# A nanobody against a Nocardia STAS domain

A tryptophan sat in a helix of the target, a STAS domain-containing protein from Nocardia, with an alanine beside it and a loop running on beyond. This patch was the site for a 112-residue nanobody. All the structures and binding outcomes described here came from computation, and none was measured.

Target sequence: MANQVSPRRPRMSRRLLSHNHPPSNTGVFAHGQLRIRGETPRPGLRLLTVLGELDLATSPLLDRVVRDSERIPAMVVDMSEVAFLGFAGVDVLVRAAERADDGRRRFAVVVSTRPTQRAFELTGAYAWIGCYPRLDMALRAVAE

Starting nanobody: EVQLVESGGGLVQAGGSLRLSCVASGIALDDKIHAWYRQPPGNERDWVATINGDNINYADSVKGRFTVSRDNAKNTLYLQMNSLEPEDTATYYCWDRPNKIWGQGTLVTVSS

Folding the sequences together gives this model.
Amino acid sequence: MANQVSPRRPRMSRRLLSHNHPPSNTGVFAHGQLRIRGETPRPGLRLLTVLGELDLATSPLLDRVVRDSERIPAMVVDMSEVAFLGFAGVDVLVRAAERADDGRRRFAVVVSTRPTQRAFELTGAYAWIGCYPRLDMALRAVAE
Amino acid sequence: EVQLVESGGGLVQAGGSLRLSCVASGIALDDKIHAWYRQPPGNERDWVATINGDNINYADSVKGRFTVSRDNAKNTLYLQMNSLEPEDTATYYCWDRPNKIWGQGTLVTVSS
């Protein structure tokens, strides 16, 4: 018996691009109480470091930054500095994991703080997303 | 055909223990994401626990009482349930994330 999820929130996006001639593509994206640092530590791996609050107003930025990085075959979203994670933010991550499966891309999330753990527990997102308590574990999971 | 079959449910007194099995066929259970859910009578299906490689996470309501394990040789996921309470009464389902498949469920009834 199949189970389905149907979120329906609008999105908005902002992009700040660093002009960058090294192999890594580093940038900082911000909206309200949310900041996202994007890095490409090596070819084929995108690391998004997320800071602040993911709620209904700010989660569309994460959605846009994730989608803009999906040509890269591996992605880690590091939530270690997230102070608040609402259902809208969890939905962005679940949908990103589903798109990664469909595209045969590797996707992992670092969930290490109580607010993010609680949000994942309440939504059951651990069953849908490869979640790891530390960045080094998440990086190894997507390397394979 | 890919299938997940739960077993081991039944009637148990409060404070008792029960071990559920989820046997997979048509796929190999390996280091992929698998989970246990439960559906109490008349309620929504609730997440219980997830295993992802060596990483295991539990809902607060079962932490310390329930243990997930996996035996790759038997292609089986287990849920060991200890210190059972009447609130644990539910149909228990296993979930295979890679193929998005539910098992058929096994009923656990905990009497006072």

Residues are numbered sequentially along each chain, without an antibody numbering scheme. The target's tryptophan was W128, preceded by Y126 and A127, and the loop ran from I129 to P133. A script chose the mutations, making each variant from the best design so far, called the template.

## Around the target's A127 and W128

The first variant changed I to L at position 33 and A to G at position 35, both in the nanobody's CDR1. Computed binding fell sharply. I33 had rested against the target's A127 and I129, and A35 against A127. Leucine kept only I129, while glycine made no lasting contact.

Elsewhere, the nanobody's N55 gained packing on the target's Y132, but its Y37 lost a hydrogen bond to W128, T50 lost one to the backbone of A127, and W47 came away from G124. The fit around A127 seemed to have loosened, though neither mutation could be blamed separately.

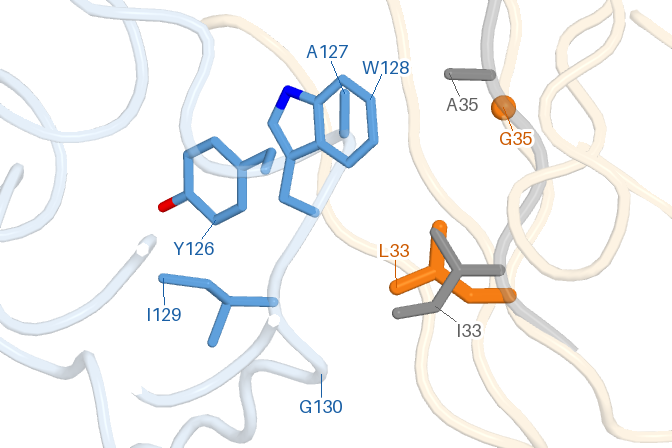
I to L at position 33 and A to G at position 35 near the target's A127 and I129, with old side chains gray, new ones orange and target residues blue. In every panel, a dashed line is a polar contact in that particular model; the text counts only contacts that most of the models share.

Changing T to E at position 50, in CDR2, also sent computed binding far down. Threonine had lain against the target's Y126 and A127 and hydrogen-bonded to the backbone of A127. With glutamate, no reliable pose emerged. A longer, charged side chain was probably hard to accommodate so close to the target's main chain.

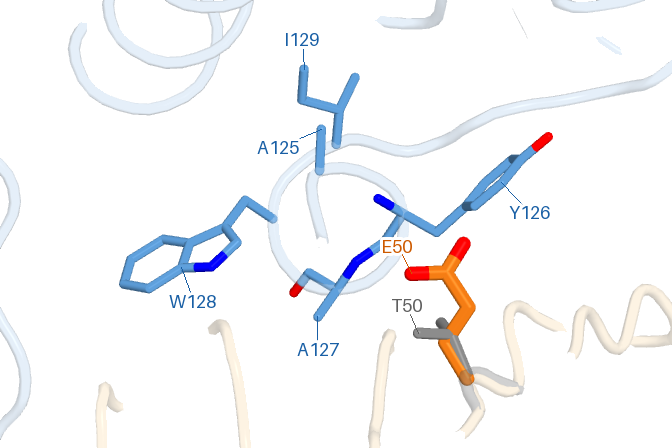
T to E at position 50, laid onto the template's pose near the target's Y126 and A127.

With R to I at position 97, in CDR3, computed binding dropped steeply. Arginine had formed a salt bridge with the target's D101, hydrogen-bonded to the backbone of W128 and packed against that residue. Isoleucine has neither the charge nor a side-chain hydrogen-bond donor, which may explain why this variant could not be placed with confidence.

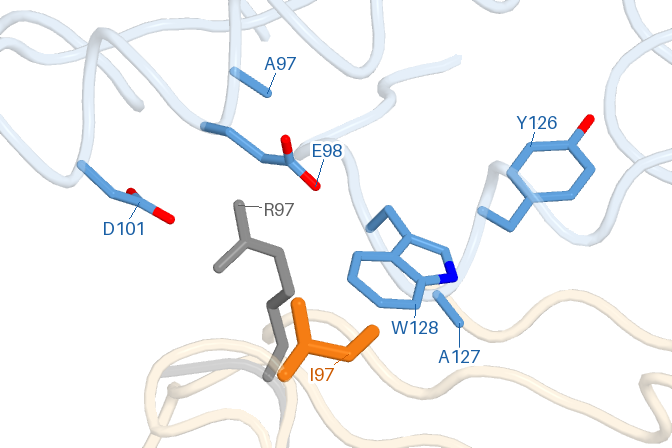
R to I at position 97, overlaid on the template's pose beside the target's D101 and W128.

A variant with I to V at position 33 left computed binding about level, and the template stayed. Valine, one carbon smaller but branched in the same way, held on to the target's A127 and let go of I129. That suggested the I129 contact was dispensable.

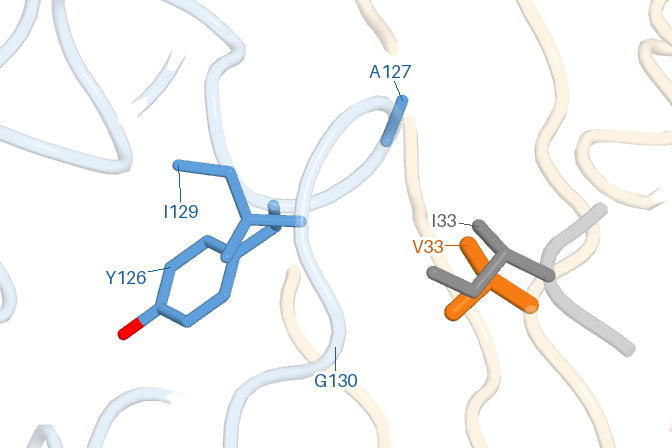
I to V at position 33, with the target's A127 and I129.

Next came W to Y at position 95, in CDR3, and a large fall in computed binding. Tryptophan had packed on the target's W128 and donated a hydrogen bond to the backbone of A127. Tyrosine preserved the packing but lost the bond. An aromatic ring alone was apparently insufficient, perhaps because tyrosine holds its donor in a different place.

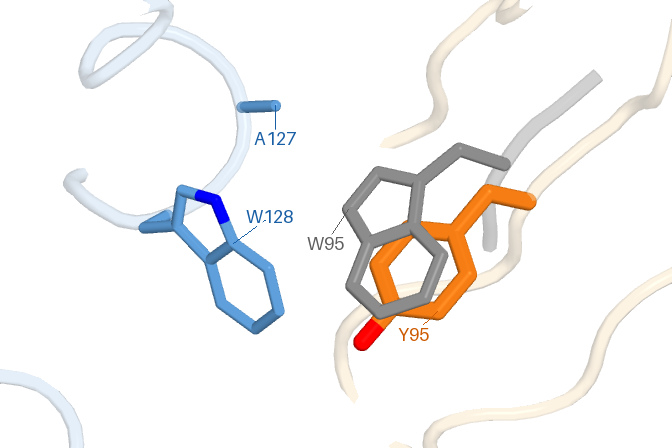
W to Y at position 95, with the target's A127 and W128.

## The CDRs along the target's helix and loop

Pairing I to E at position 33 with N to D at position 52, in CDR2, lowered computed binding greatly. I33 had made nonpolar contact with the target's A127 and I129, and N52 had hydrogen-bonded to Y132. The variant had no dependable pose. Either new negative charge could have been costly to bury.

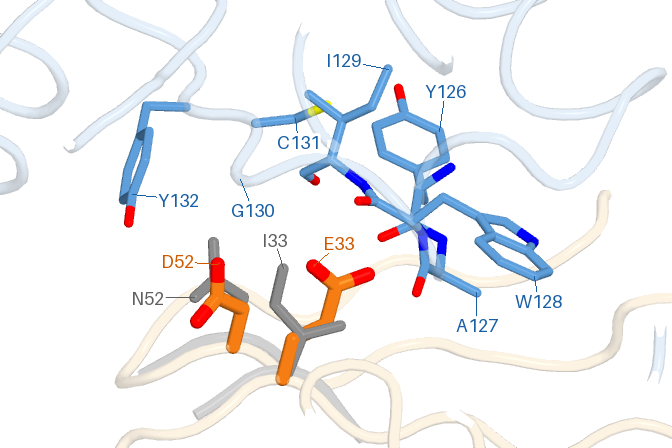
I to E at position 33 and N to D at position 52, laid onto the template's pose near the target's A127, I129 and Y132.

Computed binding fell heavily when N to Q at position 52 was combined with W to L at position 95. No convincing pose remained to show what became of N52's bond to the target's Y132. Leucine could not supply tryptophan's bond to the A127 backbone, an omission it shared with tyrosine, but the longer glutamine may also have contributed.

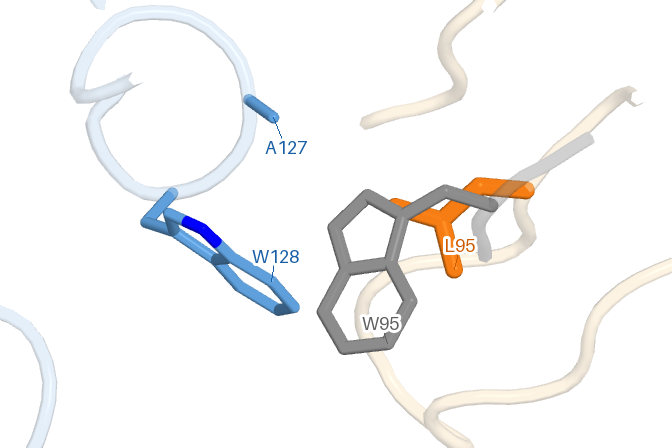
W to L at position 95, shown with the target's A127 and W128.

For T to Q at position 50, computed binding went down by a wide margin. Glutamine still touched the target's Y126 but lost threonine's packing and backbone hydrogen bond at A127. Since this neutral side chain fared poorly just as glutamate had, length or shape seemed a likelier common cause than charge.

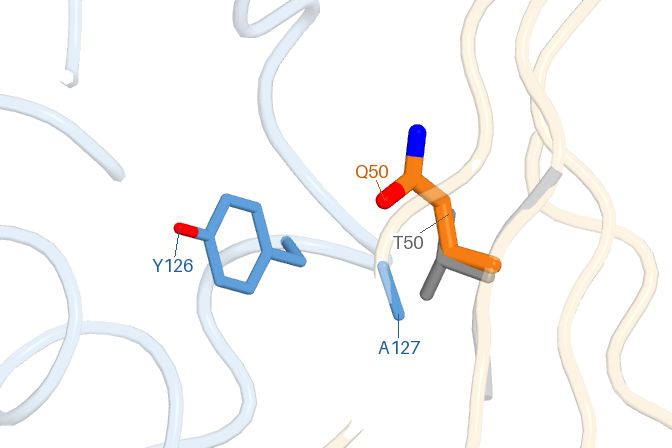
T to Q at position 50, with the target's Y126 and A127.

R to E at position 97 brought a steep decline in computed binding. The pose was uncertain, with no trustworthy contacts to replace arginine's at the target's D101 and W128. Glutamate would have set a negative charge near an aspartate. Together with the isoleucine result, this pointed to a need for a long, positive hydrogen-bond donor.

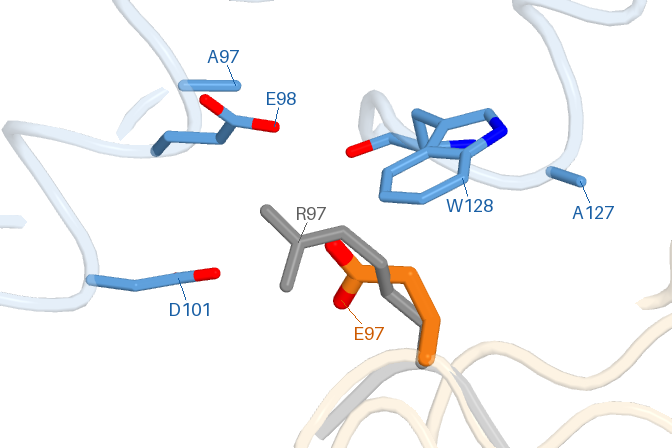
R to E at position 97, overlaid on the template's pose near the target's D101 and W128.

When N to I at position 55 was introduced in CDR2, computed binding went up. Asparagine had hydrogen-bonded to the backbone of the target's C131, whereas isoleucine packed against Y132 and the helical residue M137. Covering an aromatic ring and a methionine plausibly paid better than a polar bond for which water could compete. This variant became the template.

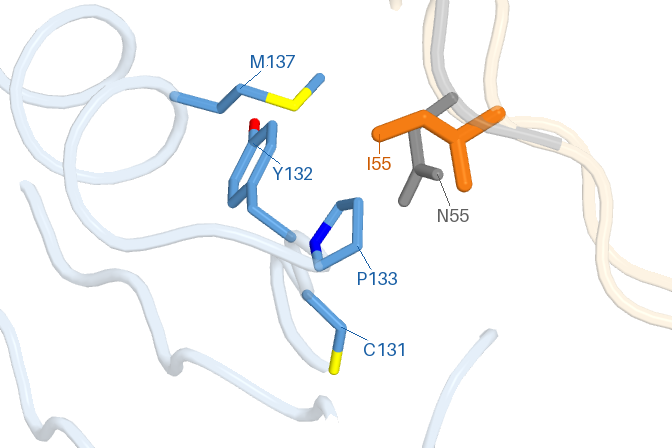
N to I at position 55, with the target's C131, Y132 and M137.

## CDR2 and CDR3 between the target's D101 and M137

On the I55 template, N to V at position 57 in CDR2 and W to I at position 95 took computed binding far down. N57 had leaned on the target's Y126, and W95 had bonded to the A127 backbone. The variant could not be positioned reliably. The result matched the other replacements of W95, leaving valine's own effect unknown.

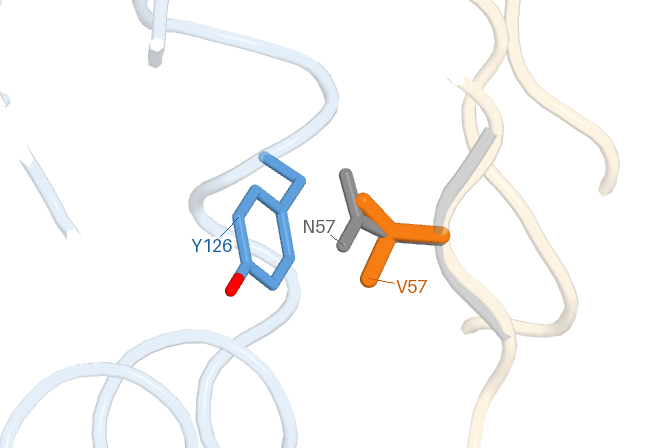
N to V at position 57, laid onto the template's pose beside the target's Y126.

Computed binding hardly moved with Y to F at position 58, also in CDR2. Both rings only grazed the target's E121, so the hydroxyl appeared to add little at the interface. The template kept its tyrosine.

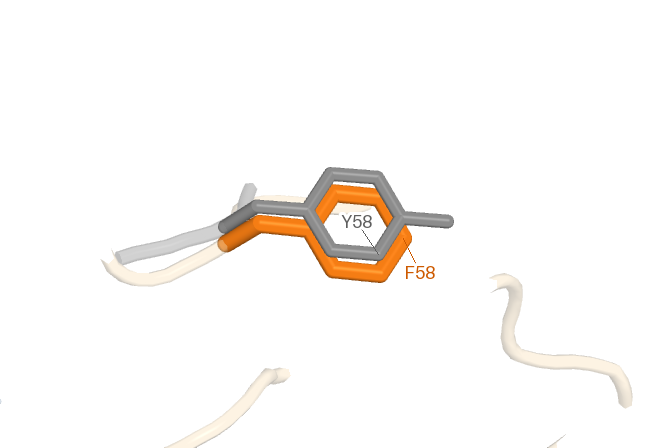
Y to F at position 58, with no target residue near enough to be drawn.

A variant carrying Y to L at position 58 and R to V at position 97 showed a large drop in computed binding. It lacked a credible pose. Y58 had merely brushed the target's E121, while R97 had engaged D101 and W128. Losing arginine was the likelier cause, given the earlier variants, although leucine was never tested alone.

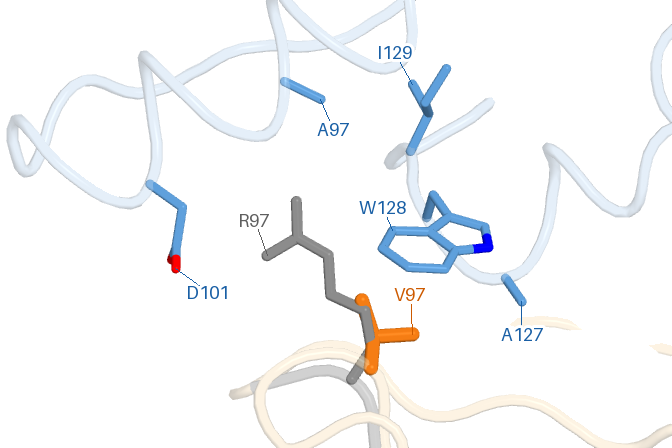
R to V at position 97, with the target's D101 and W128.

With I to P at position 56 and N to Y at position 57, both in CDR2, computed binding rose. Neither isoleucine nor proline at 56 touched the target consistently. Tyrosine retained asparagine's packing on the target's Y126 and reached C131, packing against it and hydrogen-bonding to its backbone. The nanobody's I33 also regained contact with I129.

The larger ring may have helped by spanning helix and loop, and proline may have stiffened CDR2, but their effects were not separated. Both mutations joined I55 in the template.

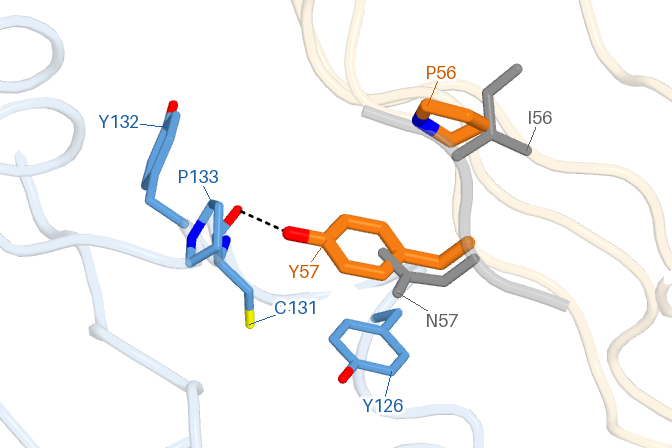
I to P at position 56 and N to Y at position 57, with the target's Y126 and C131.

Changing N to Y at position 52 moved computed binding down. In this template, asparagine packed on the target's Y132 and hydrogen-bonded to it and to the C131 backbone. Tyrosine kept the Y132 interactions and added packing on G130 and C131, but gave up the backbone bond.

Although the nanobody's I33 picked up the target's W128, T50 lost its packing on A127 and I55 lost M137. The bulky ring probably made its contacts at its neighbors' expense, and the template kept N52.

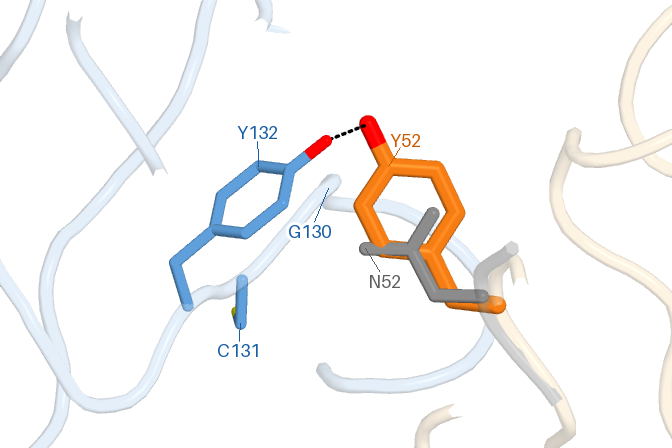
N to Y at position 52, with the target's G130, C131 and Y132.

## The whole interface

The best design carried N to I at position 55, I to P at position 56 and N to Y at position 57. Its computed binding was far above the starting nanobody's, and its interface was predicted with confidence.

Final nanobody: EVQLVESGGGLVQAGGSLRLSCVASGIALDDKIHAWYRQPPGNERDWVATINGDIPYYADSVKGRFTVSRDNAKNTLYLQMNSLEPEDTATYYCWDRPNKIWGQGTLVTVSS

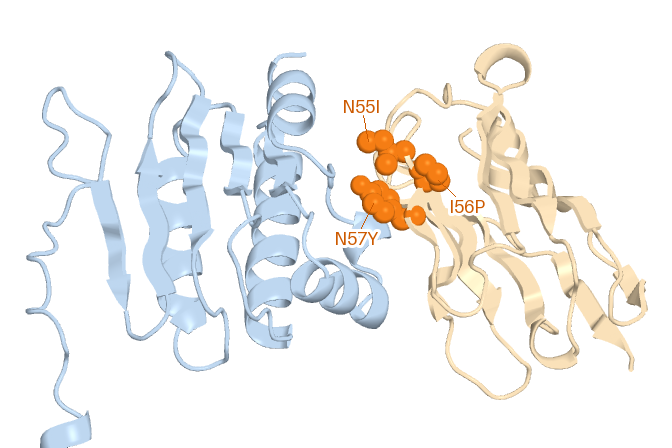
The final complex, with the target pale blue, the nanobody pale orange and the side chains that differ from the start as orange spheres.

The predictions favored a close fit around the target's A127 and W128. On the nanobody, that meant tryptophan at 95 to bond to the backbone, arginine at 97 to reach D101, compact threonine at 50, and isoleucine or valine at 33, with alanine retained at 35. The framework's Y37 and W47 also met this stretch, and its D60 and K63 formed salt bridges with the target's R118 and E121, but none of these was varied.

Toward the target's C131, Y132 and M137, the predictions favored a small asparagine at nanobody position 52, hydrophobic isoleucine at 55, and proline at 56 together with tyrosine at 57. Position 58 accepted either tyrosine or phenylalanine. The changes they argued against were longer polar side chains at 50, a bulky ring at 52, and giving up the tryptophan at 95 or the arginine at 97.